The target was an HTH MarR-type domain-containing protein from Hyphomicrobiales: MFDFANFLPYLLNRAGARLAIAWGRDAKPLGATLQEWRVLAALSTQRPQRMSELAISTTIDRTTLSRLVTRMEESTMVVRGRSEDDGREVQIDLTAYGEQLTQRMLPLATRYETVALDGFSPAEVATFKDMLKRVFTNLDRI

The starting design was a 93-residue minibinder: MEKEYYVGYAKKPANENSPIAIIGILEKDGENAKLTVIEFNKKDGILFEKTYDKKEMPKEFKEHVRIMKDFGLGKPATKEEAEKVYEKYVKLR

Co-folded model of the target and the binder:
Amino acid sequence: MFDFANFLPYLLNRAGARLAIAWGRDAKPLGATLQEWRVLAALSTQRPQRMSELAISTTIDRTTLSRLVTRMEESTMVVRGRSEDDGREVQIDLTAYGEQLTQRMLPLATRYETVALDGFSPAEVATFKDMLKRVFTNLDRI
Amino acid sequence: MEKEYYVGYAKKPANENSPIAIIGILEKDGENAKLTVIEFNKKDGILFEKTYDKKEMPKEFKEHVRIMKDFGLGKPATKEEAEKVYEKYVKLR
């Protein structure tokens, strides 16, 4: 019997939707949307990045990402340019403001993770994250 | 001692906390260098001010010089232009 309430894509989407709603409510005074946060976080991990690298890092399609980066550049969160080392490709980097914004938003992201994982042991958290990564990798086959 | 000045403006600040103007001051003295970045917003005047010293923080210095100069966050400016920006925005709040 098909149990929609326990269907994996449904469970993932519902959990994600709750995080997105909470983010939209709580991140507004901090100055970045959830998608902007994903870009900021990706760049804070590895910078600068080509647009293709950033699309992979954020799992945002290229068209949406291009528009998003343009808006972020207009509000001085990021900057586009060509580095001396790779003058052939346009890259995206954090500004000092983008770095500051990332640091202000990190406690919010950490709090949401803490709330979401409340009651799990460290071993359960590690297993859960590993399983989610395996699901992500398996979906490359689609 | 050699100083280079850069000034930048945000095209569409998202809100009163967002930068509206940015100054970069790159100072060079032989092998020593430092970059000072000053950002202004409507709410605070000076939103952010930090100096990236090449010796103390070589990675951060290189990154922020790249952003200011190579990526063009700021455009080359005279000392007088940078001073006018500072005076204009430091007292906005």
């Amino acid at each position: 019997m098909f149990d929609f309430a326990n269907f994996l894509p449904y469970l993932l989407n519902r959990a994600g939707a709750r995080l997105a709603i909470a983010w939209g409510r709580d991140a507004k005074p901090l100055g970045a949307t959830l998608q902007e946060w994903r870009v900021l976080a990706a760049l804070s991990t590895q910078r600068p990045q080509r647009m293709s690298e950033l699309a992979i890092s954020t799992t945002i399609d290229r068209t949406t990402l291009s528009r998003l980066v343009t808006r972020m550049e207009e509000s001085t969160m990021v900057v586009r340019g060509r580095s001396e080392d790779d003058g052939r490709e346009v890259q995206i980097d954090l500004t000092a403001y983008g770095e500051q914004l990332t640091q202000r938003m990190l406690p919010l992201a950490t709090r949401y993770e803490t709330v979401a994982l409340d009651g799990f042991s460290p071993a359960e958290v590690a297993t859960f994250k590993d399983m989610l990564k395996r699901v992500f990798t398996n979906l490359d086959r689609i | 001692m050699e100083k280079e000045y850069y000034v930048g403006y945000a095209k569409k600040p998202a809100n009163e906390n967002s930068p509206i103007a940015i100054i970069g001051i790159l100072e060079k003295d032989g092998e020593n260098a430092k970059l000072t970045v000053i950002e202004f917003n409507k709410k605070d005047g000076i939103l952010f001010e930090k100096t990236y010293d090449k010796k103390e923080m070589p990675k951060e210095f290189k990154e922020h010089v790249r952003i200011m100069k190579d990526f063009g966050l700021g455009k080359p400016a005279t000392k007088e232009e940078a001073e006018k920006v500072y005076e204009k925005y430091v007292k906005l709040r």

The site spanned the target's Val79–Gly81 and Gln91–Leu94 strands, the helical residues Glu74, Ser75, Ala96, Tyr97, Glu99 and Gln100, and loop residues such as Arg47, Thr76 and Thr95. The binder's first helix lay over the strands, its sheet met Ala96 and Tyr97, and a loop reached Glu74. No binding measurements enter into this account; every structure and outcome was computed.

Each candidate made one replacement in the binder and was compared with the incumbent, the best design up to that point.

## Candidate 1: Pro13

With serine in place of Pro13, predicted affinity turned out far lower. The proline had only grazed the target's Glu74, yet the variant could not be placed reliably. Proline restricts the backbone, so its job may have been to hold this loop in shape.

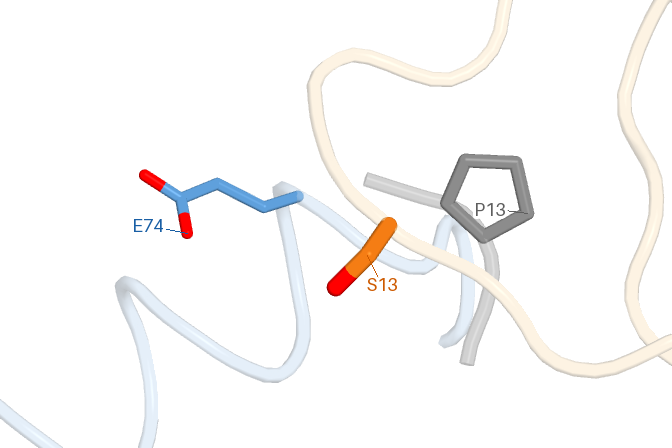
Serine in place of Pro13, overlaid on the earlier pose near Glu74, with the old side chain gray, the new one orange and target residues blue. Throughout, dashed lines are the polar contacts of just the one model drawn; the discussion ignores those that don't recur across predictions.

## Candidate 2: Phe71

Judged against the incumbent, asparagine in place of Phe71 diminished predicted binding. The helix's phenylalanine had covered the target's Pro48, Val79, Arg80, Gly81, Ser83, Gln91 and Asp93, while the variant had no dependable pose. A small amide probably could not cover so broad a surface.

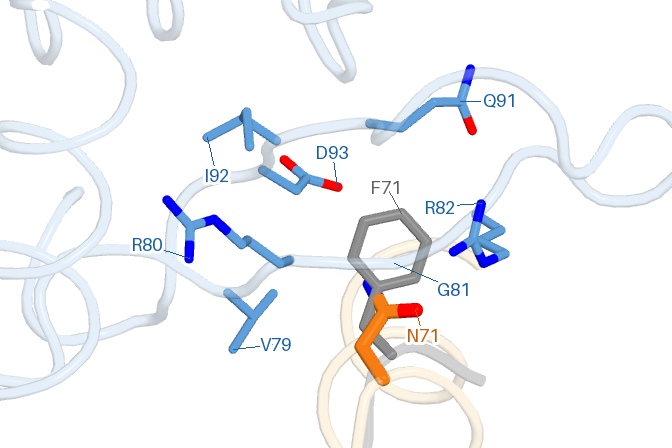
Asparagine in place of Phe71, with the target's Val79–Arg82 and Gln91–Asp93.

## Candidate 3: Ser18

Engineered into the incumbent, leucine in place of Ser18 was predicted to loosen binding greatly. This loop serine had hardly touched the target's Tyr97, and the variant's position was uncertain, so the contacts offered no explanation.

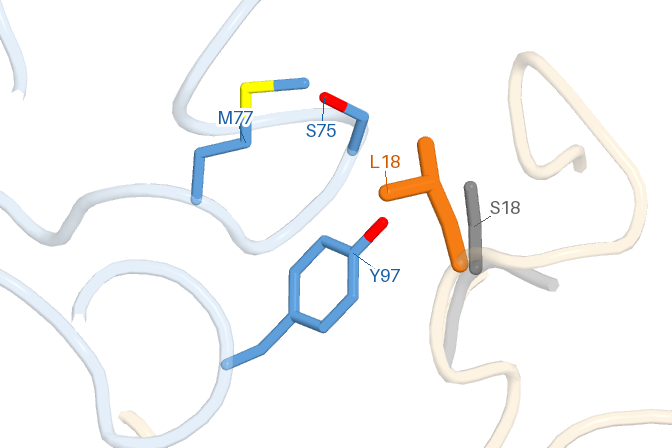
Leucine in place of Ser18, overlaid on the earlier pose beside the target's Ser75, Met77 and Tyr97.

## Candidate 4: Lys11

Following tyrosine in place of Lys11, computed affinity came out much lower. The lysine had just brushed the target's Glu74, and no convincing complex emerged without it. The loop may have benefited from a positive charge near that acid.

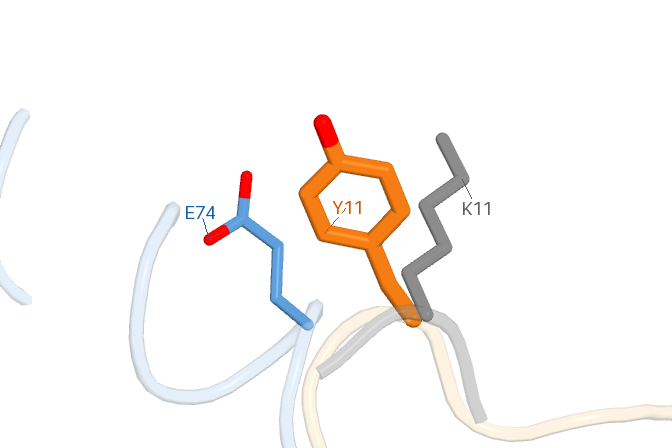
Tyrosine in place of Lys11, overlaid on the earlier pose near the target's Glu74.

## Candidate 5: Pro19

Compared with the incumbent, isoleucine in place of Pro19 gave far weaker predicted binding. The loop proline had rested on the target's Thr76 and Tyr97, whereas the variant found no reliable pose. Isoleucine is also nonpolar, which suggested that the ring's shape or stiffness mattered.

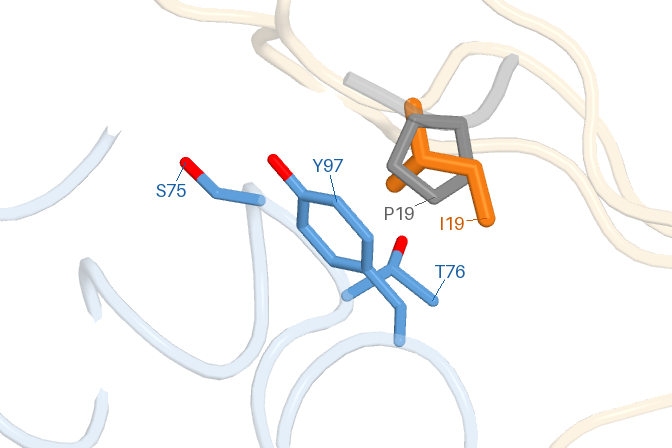
Isoleucine in place of Pro19, with the target's Ser75, Thr76 and Tyr97.

## Candidate 6: Ile67

Introducing tyrosine in place of Ile67 loosened modelled binding sharply. The isoleucine had nestled between the helix and the target's Val79, Asp93 and Thr95. The variant's placement was uncertain, but an aromatic ring was plausibly too bulky there.

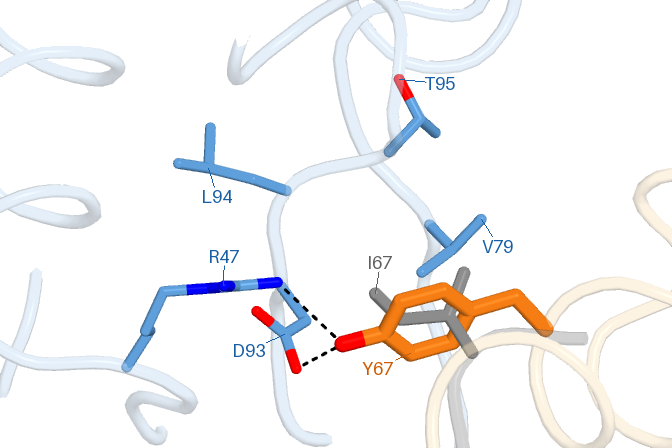
Tyrosine in place of Ile67, with the target's Arg47, Val79 and Asp93–Thr95.

## Candidate 7: Phe71

Predicted affinity with arginine in place of Phe71 turned out far lower. The ring's broad contact with the target's strands gave way to no trustworthy pose. Arginine's flexible, charged chain was probably a poor substitute for a ring lying over Val79 and Gly81.

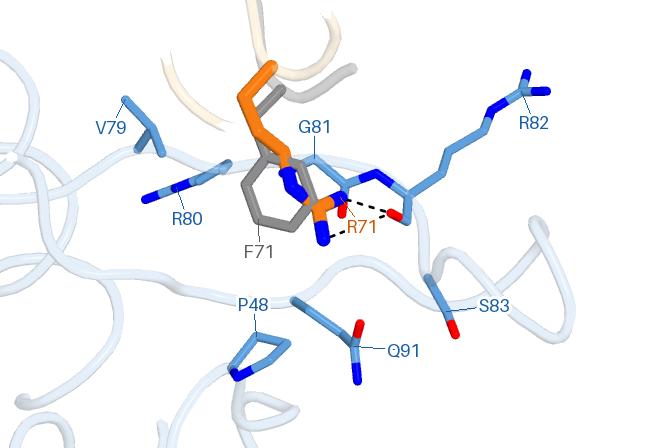
Arginine in place of Phe71, with the target's Pro48, Val79–Ser83 and Gln91.

## Candidate 8: Ala10

Set against the incumbent, serine in place of Ala10 diminished computed binding. The loop alanine had skimmed the target's Glu74 and Thr76, and serine added a hydrogen bond to the Glu74 backbone. That bond may not have repaid the cost of stripping water from the hydroxyl.

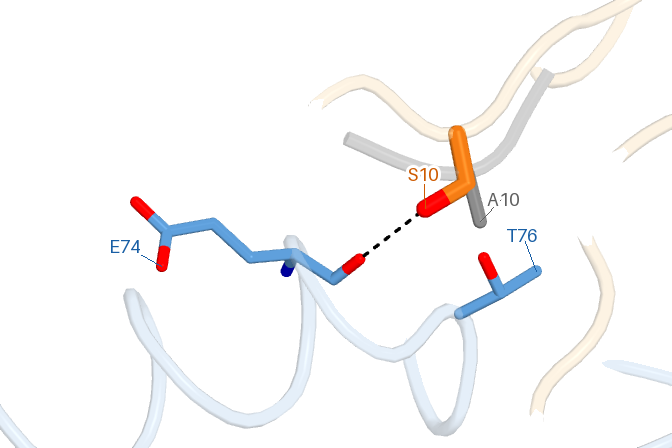
Serine in place of Ala10, with the target's Glu74 and Thr76.

## Candidate 9: Lys12

Built into the incumbent, leucine in place of Lys12 was predicted to loosen binding severely. The loop lysine had lain against the target's Glu74 and shared a backbone-to-backbone hydrogen bond with it; the variant could not be positioned with confidence. Leucine can make the same backbone bond, so the loss probably traced to the side chain, perhaps its charge.

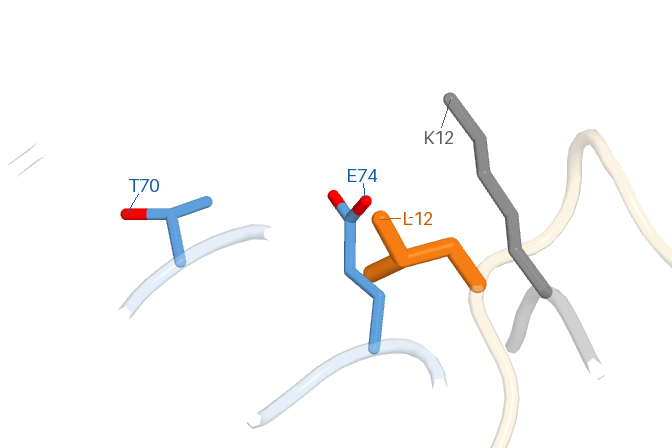
Leucine in place of Lys12, overlaid on the earlier pose near the target's Thr70 and Glu74.

## Candidate 10: Glu63

With arginine in place of Glu63, predicted affinity turned out higher, and this candidate became the incumbent. The helix's glutamate had formed a salt bridge with the target's Arg47 but sat near the like-charged Glu99. Arginine still leaned on Arg47, now with matching charge.

Elsewhere, binder Arg66 no longer sat close to Arg47 and binder Leu73 reached Val79, while binder Glu39 lost its contact with Ala96 and its hydrogen bond to Gln100. Relief of the repulsions at Glu63 and Arg66 may have contributed, but these mixed changes did not fully explain the gain.

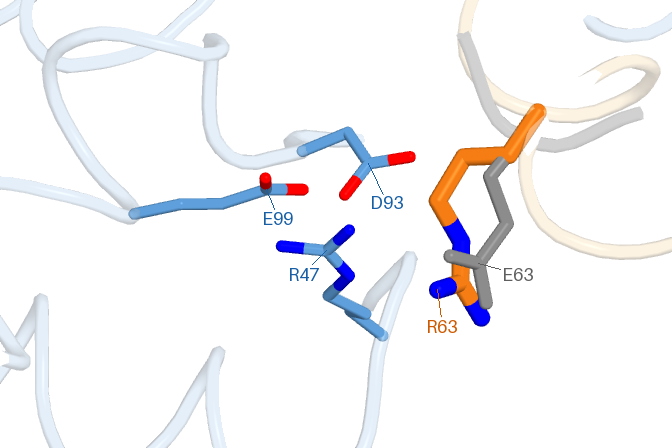
Arginine in place of Glu63, with the target's Arg47, Asp93 and Glu99.

## Candidate 11: Ala14

Judged against the new incumbent, glutamine in place of Ala14 left predicted binding about the same. The loop alanine had scarcely reached the target's Ser75, and glutamine settled against it. The extra contact apparently added little, and the replacement was not kept.

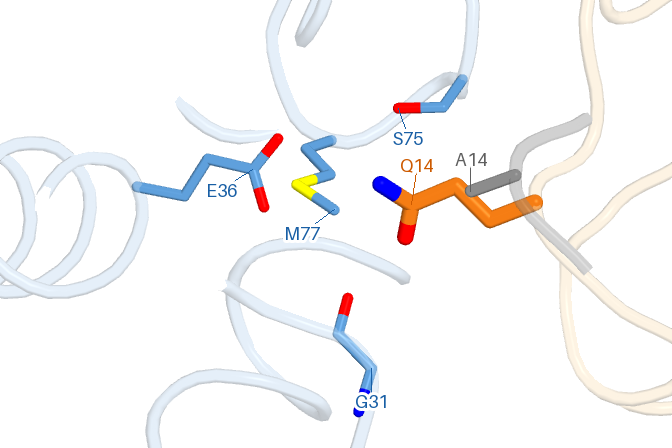
Glutamine in place of Ala14, with the target's Gly31, Glu36, Ser75 and Met77.

## Candidate 12: Phe71

Engineered into the incumbent, tyrosine in place of Phe71 tightened predicted binding and was carried forward. The ring kept its contacts with the target's Val79, Arg80, Gly81, Gln91 and Asp93, and added one with Arg82 and a hydrogen bond to Asp86. Binder Asp70 also met Ser83, though binder Leu73 left Val79. Unlike asparagine or arginine, tyrosine preserved the aromatic face, and its hydroxyl probably suited the polar rim of this patch.

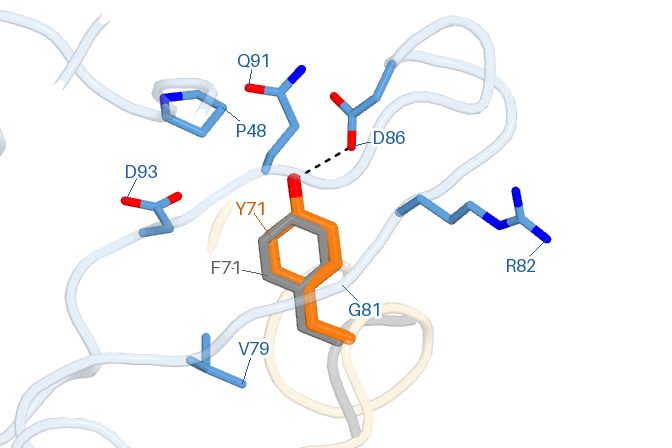
Tyrosine in place of Phe71, with target residues including Val79, Gly81, Arg82 and Asp86.

## Candidate 13: Asn17

Computed affinity following proline in place of Asn17 came out lower. Both residues only grazed the target's Tyr97. Binder Ser18 gained contacts with Ser75 and Tyr97, but Lys11 and Lys12 both lost their backbone hydrogen bonds to the target's Glu74. Proline likely reshaped the loop at the expense of that anchor.

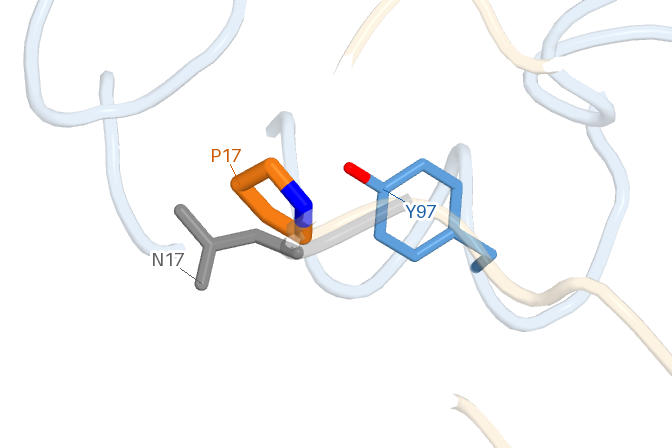
Proline in place of Asn17, with the target's Tyr97.

## Candidate 14: Ile67

Relative to the incumbent, phenylalanine in place of Ile67 greatly diminished modelled binding. It kept the contacts with the target's Val79 and Asp93 and added Leu94. However, binder Glu39 lost its hold on Tyr97, and binder His64 lost its hydrogen bond to Glu99. As with tyrosine, the ring was probably too large, here disturbing the fit farther along the interface.

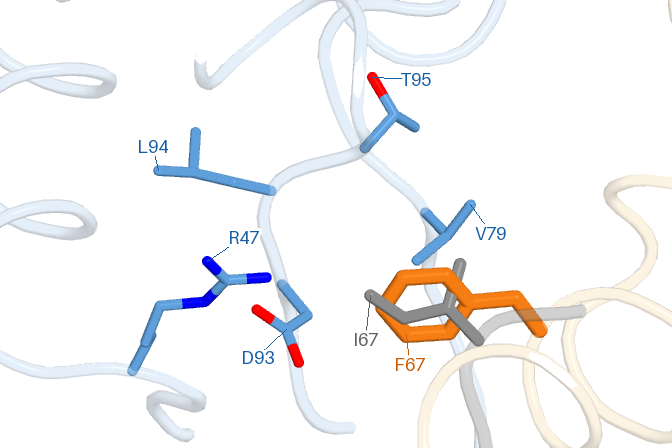
Phenylalanine in place of Ile67, with the target's Arg47, Val79 and Asp93–Thr95.

## Candidate 15: Leu73

Placing glutamate in place of Leu73 was predicted to loosen binding greatly. The loop leucine had rested on the target's Thr95, and glutamate touched both Thr95 and Val79. Binder Tyr71 lost Arg82 and its Asp86 hydrogen bond, and binder Asp70 left Ser83. A carboxylate against uncharged residues was probably costly and may have shifted the neighboring helix.

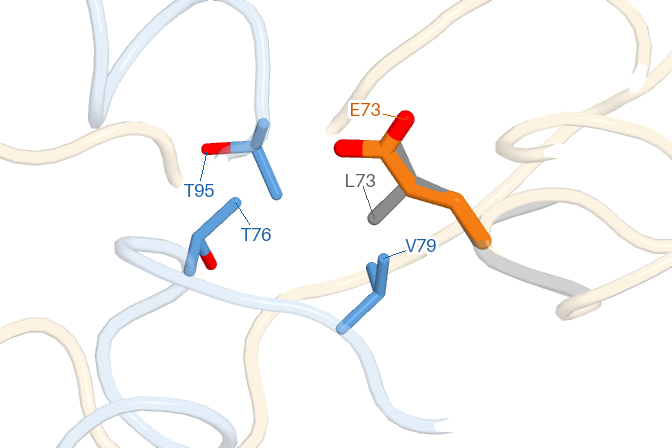
Glutamate in place of Leu73, with the target's Thr76, Val79 and Thr95.

## Candidate 16: Glu39

With tyrosine in place of Glu39, predicted affinity turned out higher, making this the incumbent. From the binder's third strand, glutamate had touched the target's Tyr97 and hydrogen-bonded to its backbone. Tyrosine bonded to the Ala96 backbone instead and lay against both residues, while binder Phe48 gained contact with Tyr97. The ring probably suited this largely nonpolar patch better while still supplying a hydrogen bond.

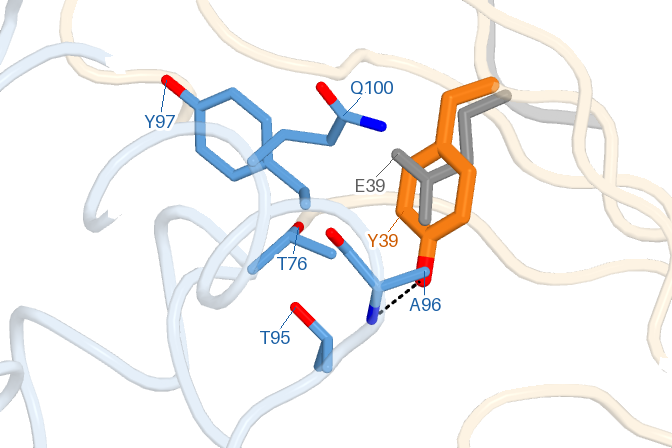
Tyrosine in place of Glu39, with the target's Thr76, Thr95–Tyr97 and Gln100.

## Candidate 17: Lys12

Judged against the incumbent, aspartate in place of Lys12 gave far weaker predicted binding. The lysine's contact and backbone bond with the target's Glu74 vanished, and aspartate made no lasting contact. Binder Ala10 and Tyr39 picked up Thr76, but Pro19 lost Thr76 and Tyr97, and Tyr39 lost its Ala96 hydrogen bond. Together with the leucine result, this suggested a preference for a long, positive side chain beside Glu74.

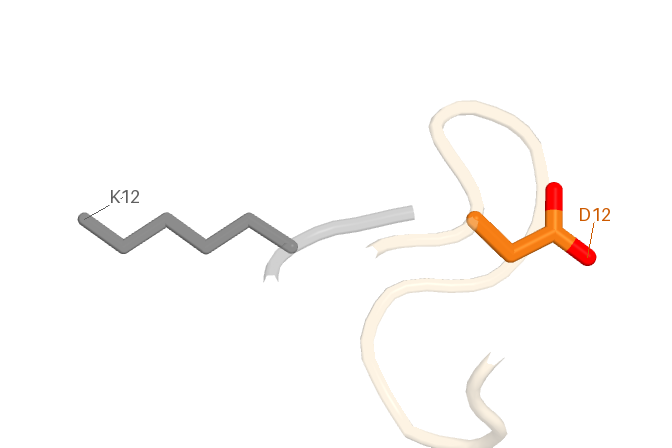
Aspartate in place of Lys12, with the old binder overlaid on the new pose and no target residue near enough to draw.

## Candidate 18: Val37

Engineered into the incumbent, alanine in place of Val37 roughly preserved predicted binding and was not retained. The valine, on the third strand, had only brushed the target's Ala96, and alanine made no persistent contact, so there was apparently little to lose.

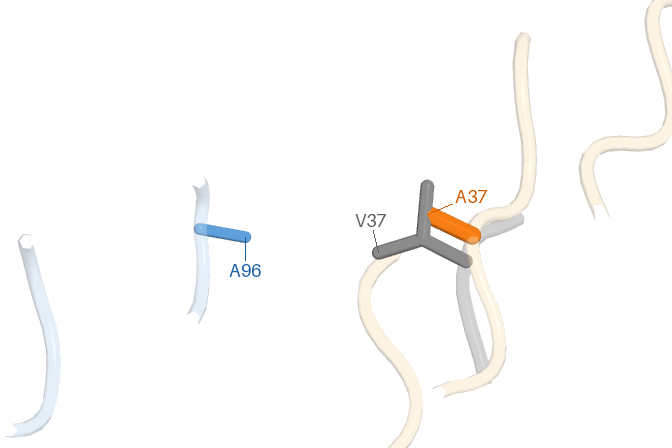
Alanine in place of Val37, with the target's Ala96.

## Candidate 19: Phe48

Predicted affinity following tryptophan in place of Phe48 turned out far lower. On the fourth strand, phenylalanine had touched the target's Ala96, Tyr97 and Gln100. Tryptophan lost Tyr97, and binder Tyr71 lost Arg82. The larger ring may have fitted poorly, though these modest changes hardly accounted for so large a drop.

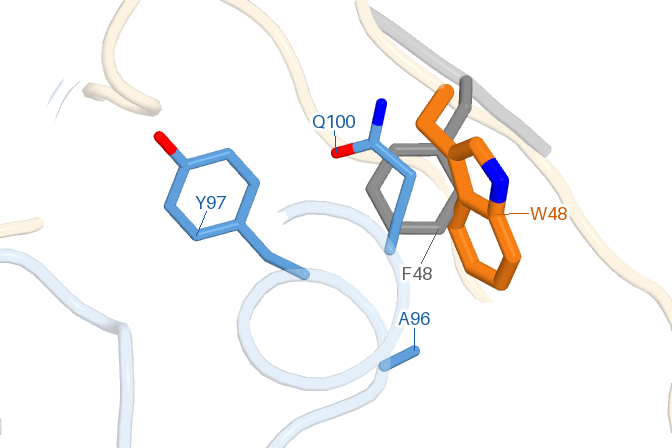
Tryptophan in place of Phe48, with the target's Ala96, Tyr97 and Gln100.

## The final design

Candidate 16 was the best design: MEKEYYVGYAKKPANENSPIAIIGILEKDGENAKLTVIYFNKKDGILFEKTYDKKEMPKEFKRHVRIMKDYGLGKPATKEEAEKVYEKYVKLR

It carried arginine in place of Glu63, tyrosine in place of Phe71 and tyrosine in place of Glu39, and was predicted to bind far better than the start, with a confidently modelled interface. In that model, binder Arg63 and Arg66 both formed salt bridges with the target's Asp93. Tyr71's hydrogen bond to Asp86 was absent, so that bond deserved less trust than the ring's packing.

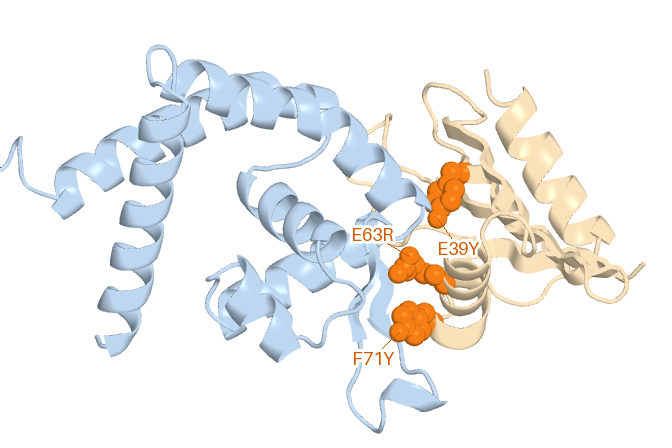
The final complex, with the target pale blue, the binder pale orange and the side chains that differ from the start as orange spheres.

## What this target wanted

Over the target's strands, the predictions favored an aromatic ring at binder position 71, tyrosine above phenylalanine, with isoleucine at 67 and leucine at 73 beside it. They preferred arginine to glutamate at 63, near the target's Asp93 and Glu99. Against the target's Ala96 and Tyr97, they favored tyrosine at 39 and phenylalanine at 48. In the loop, they favored keeping Lys11 and Lys12, whose backbones bonded to the target's Glu74, along with Pro13 and Pro19.

The predictions argued against aromatic rings at 67, tryptophan at 48, asparagine or arginine at 71, and acids at 12 or 73. Positions 14 and 37 tolerated the replacements tried, but every other change from 10 to 19 lowered predicted binding, even where the original residue had hardly touched the target.